# Fitting a minibinder to a PilZ domain

The binder covers an exposed strand of a PilZ domain-containing protein from Burkholderiales, together with a neighboring loop and part of the N-terminal helix.

Target sequence: MSASEEAERRTAERKGLRTRATLLLGQTQAFEVRTLDLASGGMGIVAQANPRPGTVMVIRFQLPIKPMGYVPIEARARVVHSVYSASEQGFKIGLAFIEIRPDAAAAVLRYVQP

Starting minibinder, 78 residues: MELKIEEDEEGIRLSFVKGGKVLVSLLLEEAPKNLEDNEEAWKALIADARYDLKDTEEGREAIEVIERAYEEWKRRRQ

This is the structural model for those sequences.
Amino acid sequence: MSASEEAERRTAERKGLRTRATLLLGQTQAFEVRTLDLASGGMGIVAQANPRPGTVMVIRFQLPIKPMGYVPIEARARVVHSVYSASEQGFKIGLAFIEIRPDAAAAVLRYVQP
Amino acid sequence: MELKIEEDEEGIRLSFVKGGKVLVSLLLEEAPKNLEDNEEAWKALIADARYDLKDTEEGREAIEVIERAYEEWKRRRQ
């Protein structure tokens, strides 16, 4: 992915999503975090850890659907940025999806559409 | 705030250190290699930083640091 393509991906439409999520690192570590927003190619979260950019993990969360209910989403993601936020009392972390099932990707797209 | 830059197979990685702690970090994946020779890679890093980091005080400080580094790089390259 070129630098131009990365910048365009970061300007893609993002929609607020504030829910609980689970980060899985390897097969033995799980962390509960909070989400901030969601886009077709990634999401923002808040965590107490400050992972090194490039770290790959799996994120699991329940995506709300209309008129009611949730769709479970699981995606492999890479940390692309991290910044301390006093207002969130933690690190705001940007995740880029690197592997996501087509049905989950479609659900994400439906959520972020206007 | 001090900027550290690393390049490897995953891309260009920035770390902004203050008081011995990394408070801001950023990865530009699949960037053109060799930031020292590639102005477009600098511009992409700054664009990413402005978009991703603007909403916090530590993030805004990091943006200023990378912008100064870019101007210094341009001055050296003429």

All structures and binding outcomes here are computer predictions, with no assay behind them. Each variant is compared with the parent sequence, the best design so far, and its edits carry forward only where stated. Edited positions belong to the binder, and the residues they contact belong to the target.

## The pairing strand and its surroundings

Q: What comes of E to T at position 30 and A to Q at position 44? E30 touches target M1 and hydrogen-bonds to its backbone, while A44 has no lasting contact.

A: Predicted binding stays about level. T30 rests against target S2 and A3 and hydrogen-bonds to E6, apparently an even trade.

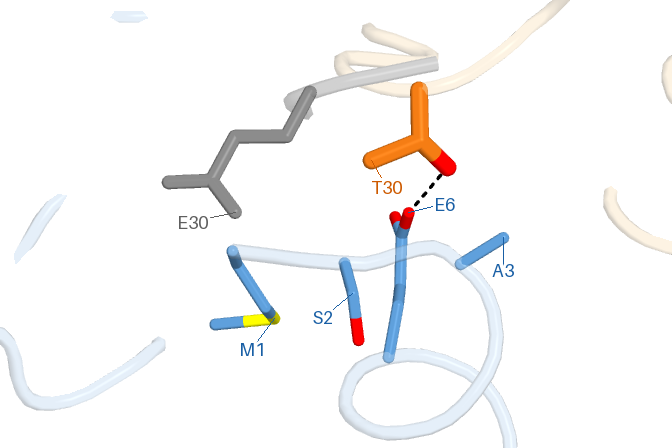
E to T at position 30 near target M1, S2, A3 and E6, with the old side chain gray, the new orange and target residues blue. In every panel, a dashed line is a polar contact in that particular model; the description keeps to bonds found in a majority of the models.

Q: What about S to P at position 25, E to Q at 29 and E to R at 58? S25 touches target P53 and pairs with the S82 backbone, E29 salt-bridges R78, and E58 grazes V83 and Y84.

A: These edits are expected to hurt greatly, and no reliable pose emerges. Proline lacks the backbone NH used in strand pairing, making it a plausible but unproven cause.

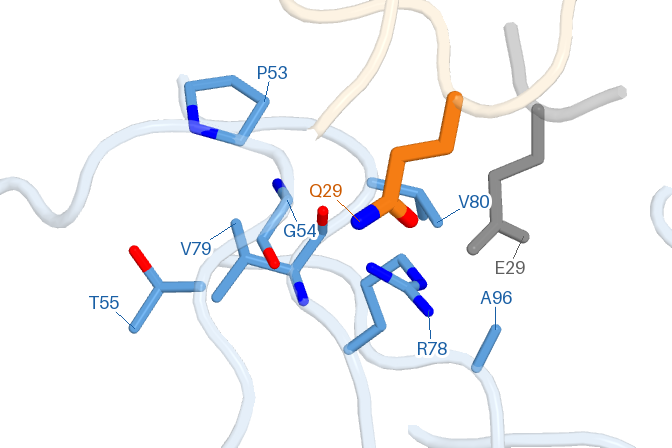
E to Q at position 29, overlaid on the parent's pose, near target R78 and V80.

Q: Suppose S to P at position 25 comes with L to F at 23 and E to K at 29? Alongside the S25 and E29 contacts, L23 pairs with the backbone of target Y84.

A: The combination is expected to hurt badly, leaving the binder's placement uncertain. The shared proline is suspect, though lysine might also repel target R78.

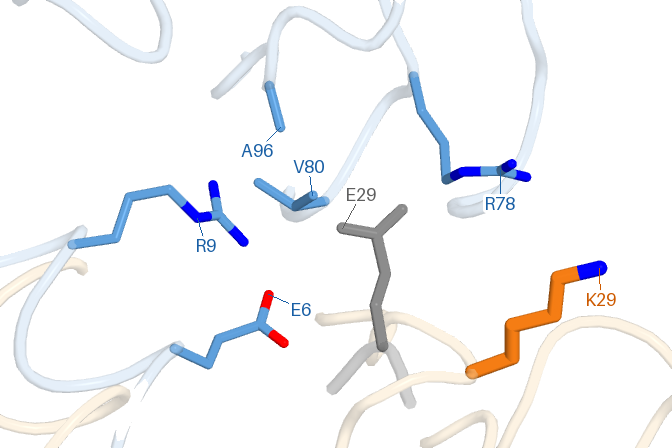
E to K at position 29, overlaid on the parent's pose, near target E6, R9 and R78.

Q: How do E to K at position 30, Y to F at 51 and E to D at 58 fare? E30 meets target M1, Y51 touches R10 and T11 and hydrogen-bonds to the R10 backbone, and E58 skims V83 and Y84.

A: They are expected to hurt. Losing the tyrosine hydroxyl could matter, but there is no dependable pose to confirm this.

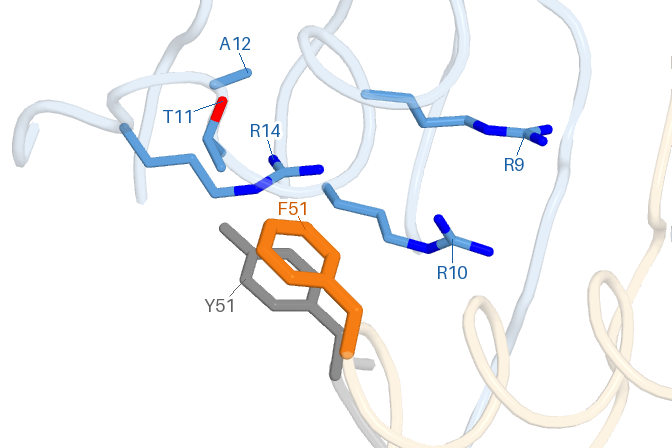
Y to F at position 51 near target R10 and T11.

Q: What follows from R to D at position 13 and V to S at 24? R13 lies against the like-charged target R52 and hydrogen-bonds to the P53 backbone, while V24 touches V83.

A: This pair is expected to hurt severely, and no convincing complex forms. Lost nonpolar contact may outweigh any benefit from reversing the charge.

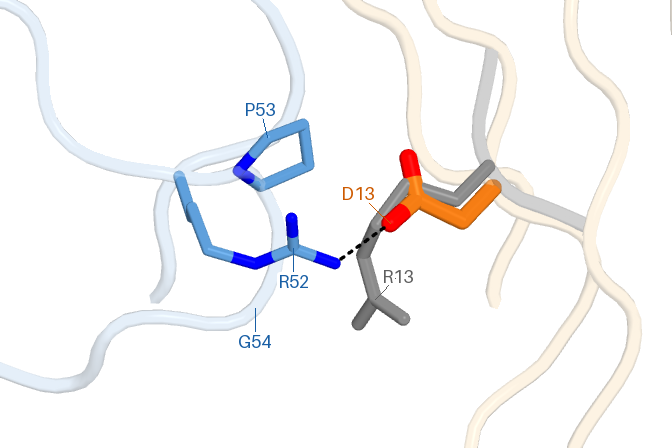
R to D at position 13 near target R52 and P53.

## Beside the target's N-terminal helix

Q: What do D to E at position 48 and T to S at 56 do? D48 presses against target R10 in a salt bridge, and T56 touches V83.

A: Little change is expected. E48 keeps the bridge, S56 only brushes target V83 and Y84, and binder E30 leaves M1. Preserving the charge may suffice.

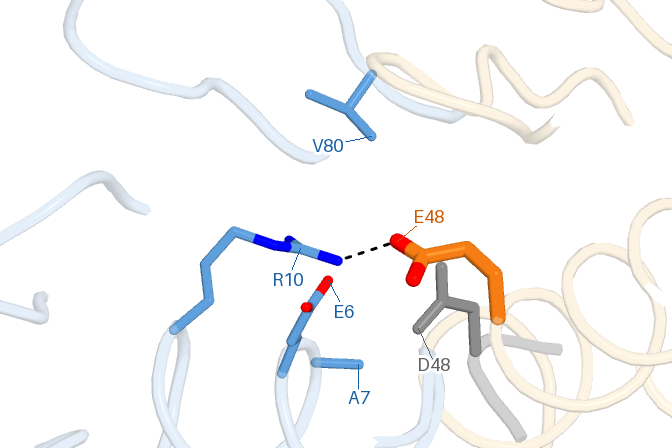
D to E at position 48 near target E6 and R10.

Q: And E to A at position 30 with E to D at 58? E30 contacts target M1, while E58 hardly reaches V83 and Y84.

A: Together they are expected to hurt, with no trustworthy pose. Both variants containing D58 fall behind, but both also alter position 30, so the cause stays open.

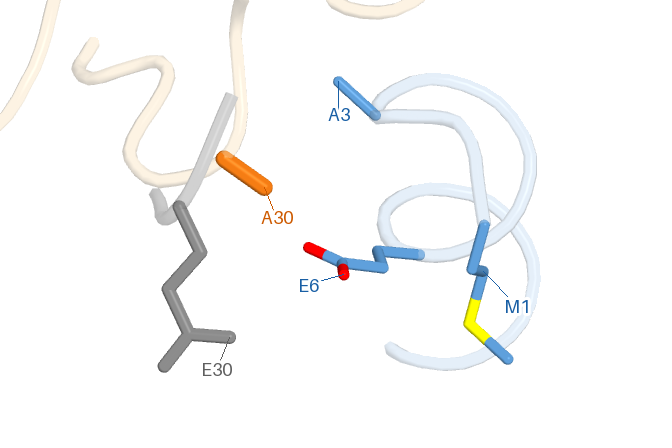
E to A at position 30 near target M1, A3 and E6.

Q: What happens with L to G at position 27, E to G at 29 and E to D at 30? L27 touches target P53 and V80 and makes backbone hydrogen bonds to V80 and R10. E29 bridges to R78, and E30 meets M1.

A: The prediction hardly moves. G27 keeps only its backbone pairing with target V80, positions 29 and 30 disengage, and binder R13 loses its bond to P53. Backbone pairing may matter more here than the side chains.

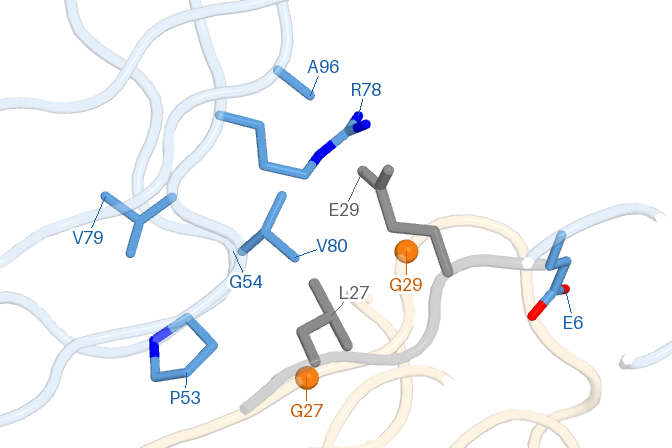
L to G at position 27 and E to G at 29 near target P53, R78 and V80.

## The target's loop and central strand

Q: What about R to V at position 13 and L to F at 28? R13 contacts target R52 and P53, and L28 grazes E6.

A: These edits are expected to help greatly, and both enter the parent sequence. V13 nestles against target R52 and P53, while F28 makes no lasting contact. Binder L27 leaves P53 and E30 leaves M1. Valine plausibly removes repulsion while offering nonpolar surface that aspartate lacks, although F28 could contribute through the binder's fold.

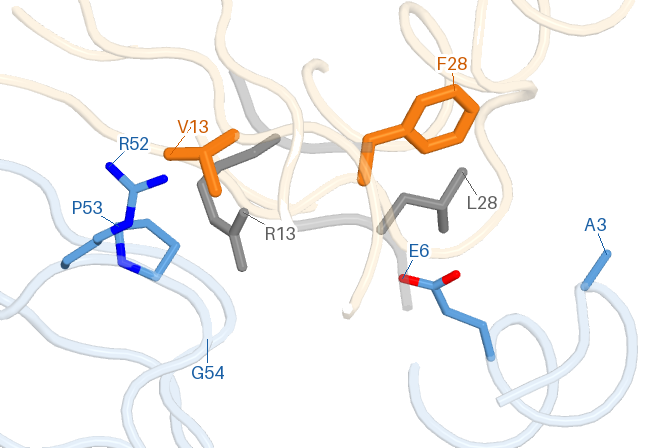
R to V at position 13 and L to F at 28, with target E6, R52 and P53.

Q: How do Y to W at position 51, D to N at 52 and E to Q at 58 compare? Y51 contacts target R10, D52 now bridges to R9 and touches H81, and E58 skims V83 and Y84.

A: They are expected to make little difference. W51 just reaches target A12, N52 stays on H81, and Q58 remains peripheral. Binder D48 loses both its R10 bridge and its proximity to the like-charged target E6, perhaps offsetting effects.

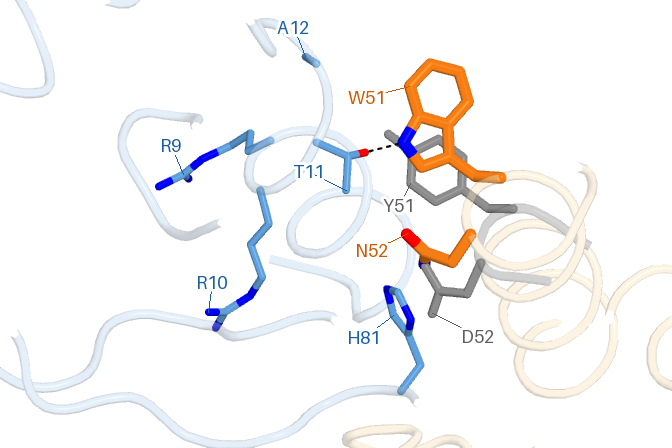
Y to W at position 51 and D to N at 52 near target R9, R10, A12 and H81.

Q: What of E to V at position 6 and S to R at 25? Binder E6 salt-bridges target R52, and S25 sits against P53 while pairing with S82.

A: The pair is expected to hurt sharply, and the pose becomes uncertain. Valine cannot form the bridge, and arginine may be too bulky or too positive beside this loop.

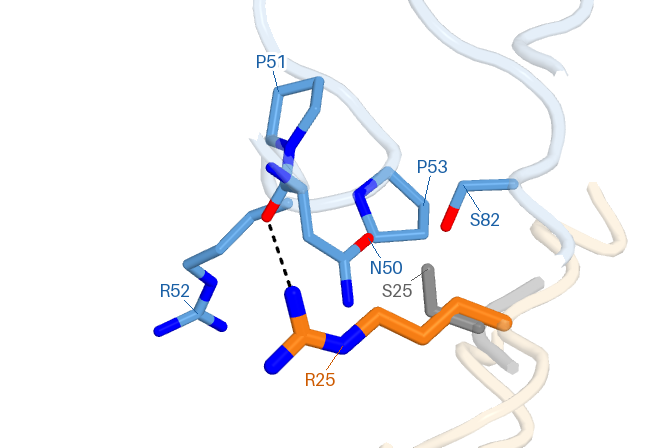
S to R at position 25 near target R52, P53 and S82.

Q: What results from L to K at position 27 and E to V at 30? L27 now touches target R78 and V80, and E30 lies near the like-charged target E6.

A: These edits are expected to hurt considerably. K27 keeps the V80 backbone pairing and touches P53, V30 has no stable partner, and binder D8 loses its R52 bridge. Since glycine is tolerated in an earlier variant, added charge near target R78 seems likelier to matter than leucine's removal.

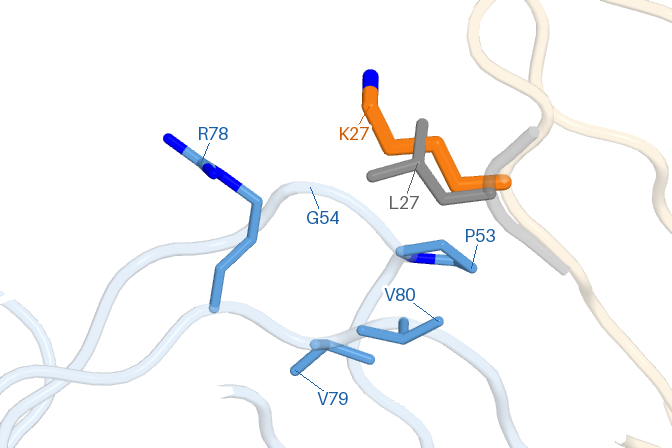
L to K at position 27 near target P53, R78 and V80.

## Around target H81, V83 and Y84

Q: What do K to R at position 21 and L to F at 53 bring? K21 has no lasting contact, and L53 now only brushes target H81.

A: They are expected to help, and both join the parent sequence. F53 covers target H81 and V83, while binder D52 gains a hydrogen bond to H81 and T56 reaches S85. R21 stays unengaged, suggesting that the larger ring contributes by filling space.

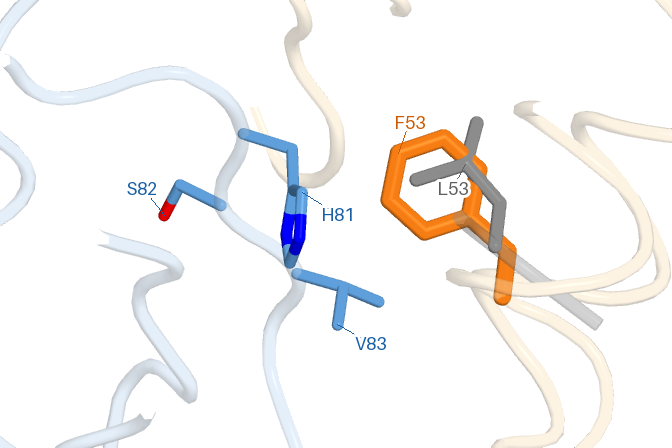
L to F at position 53 near target H81 and V83.

Q: How about D to Q at position 8, R to Y at 21 and V to T at 22? D8 salt-bridges target R52, R21 has no partner, and the V22 backbone hydrogen-bonds to N50.

A: This set is expected to hurt. Q8 merely skims the target loop, Y21 stays unengaged, T22 keeps its bond, and binder T56 leaves V83. The missing salt bridge is a likely contributor.

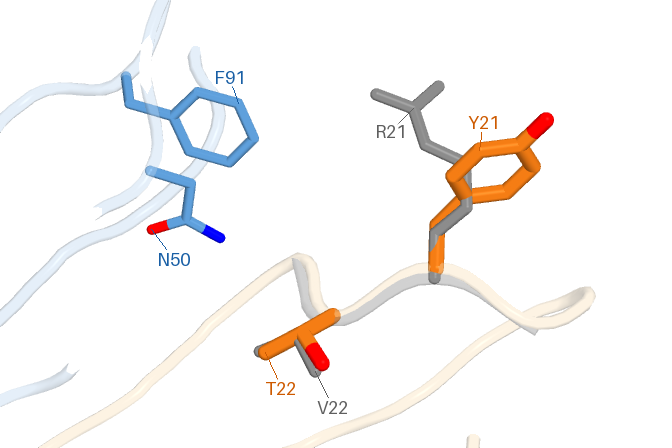
V to T at position 22 and R to Y at 21 near target N50 and F91.

Q: What follows from L to Y at position 23 and F to L at 53? L23 pairs with the backbone of target Y84, and F53 spans H81 and V83.

A: The change is expected to hurt greatly. Y23 adds contact with target Y84, but L53 reaches only H81, so reduced coverage of V83 may be responsible.

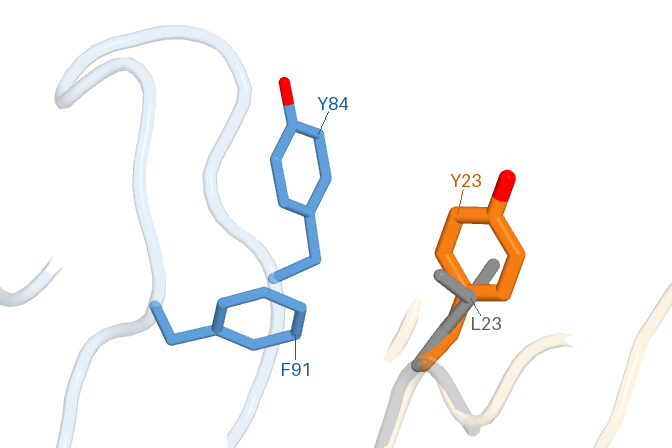
L to Y at position 23 near target Y84 and F91.

Q: And A to Q at position 44 with F to S at 53? A44 has no regular partner, while F53 rests on target H81 and V83.

A: These are expected to hurt badly, leaving no reliable pose. Q44 is tolerated in an earlier variant, which points toward the loss of phenylalanine.

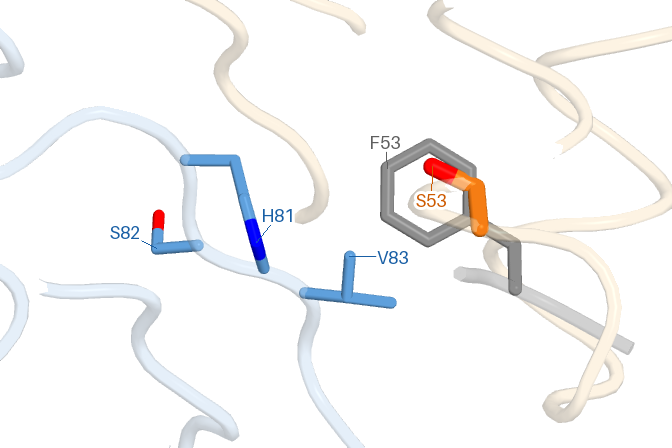
F to S at position 53 near target H81 and V83.

Q: What comes of L to W at position 23, P to L at 32 and D to K at 37? Only L23 steadily contacts the target, through backbone pairing with Y84.

A: The edits are expected to help, and the parent sequence takes all three. W23 keeps the pairing and lies against target Y84, while L32 and K37 remain unengaged. Aromatic contact may contribute, but tyrosine also supplies it in a losing variant lacking F53, and the other edits could act through the fold.

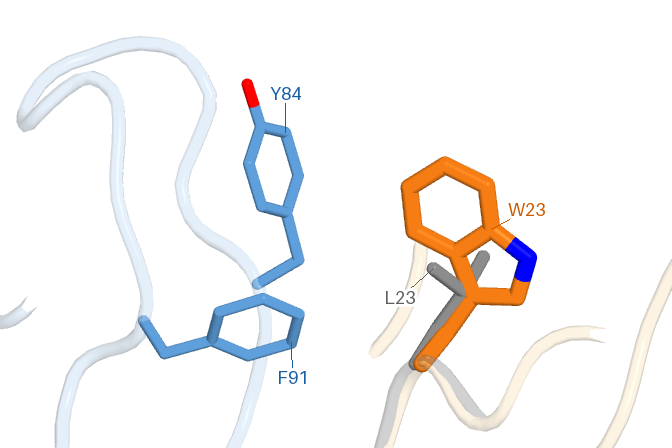
L to W at position 23 near target Y84 and F91.

## The whole interface

That variant is the best overall, with a confidently modelled interface and far better predicted binding than the start.

Final sequence: MELKIEEDEEGIVLSFVKGGRVWVSLLFEEALKNLEKNEEAWKALIADARYDFKDTEEGREAIEVIERAYEEWKRRRQ

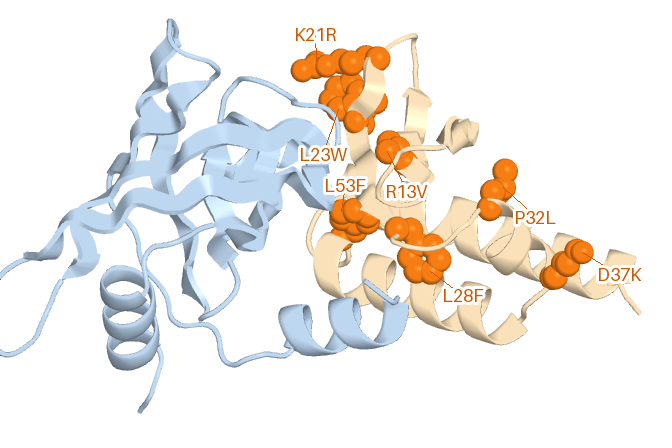
The final complex, with the target pale blue, the binder pale orange and side chains that differ from the start as orange spheres.

The predictions favor a binder strand whose positions 23, 25 and 27 pair with the backbones of target Y84, S82 and V80, with a small serine at 25. Around it, they favor valine at 13 against target R52 and P53, phenylalanine at 53 across H81 and V83, and tryptophan at 23 on Y84. Acidic residues at binder positions 6, 8, 10, 48 and 52 complement target R52, R78 and R10.

They disfavor proline or arginine at 25, lysine at 27, smaller side chains at 53, and losing the acids that face target R52. Because every variant combines edits, these preferences for single positions remain inferences.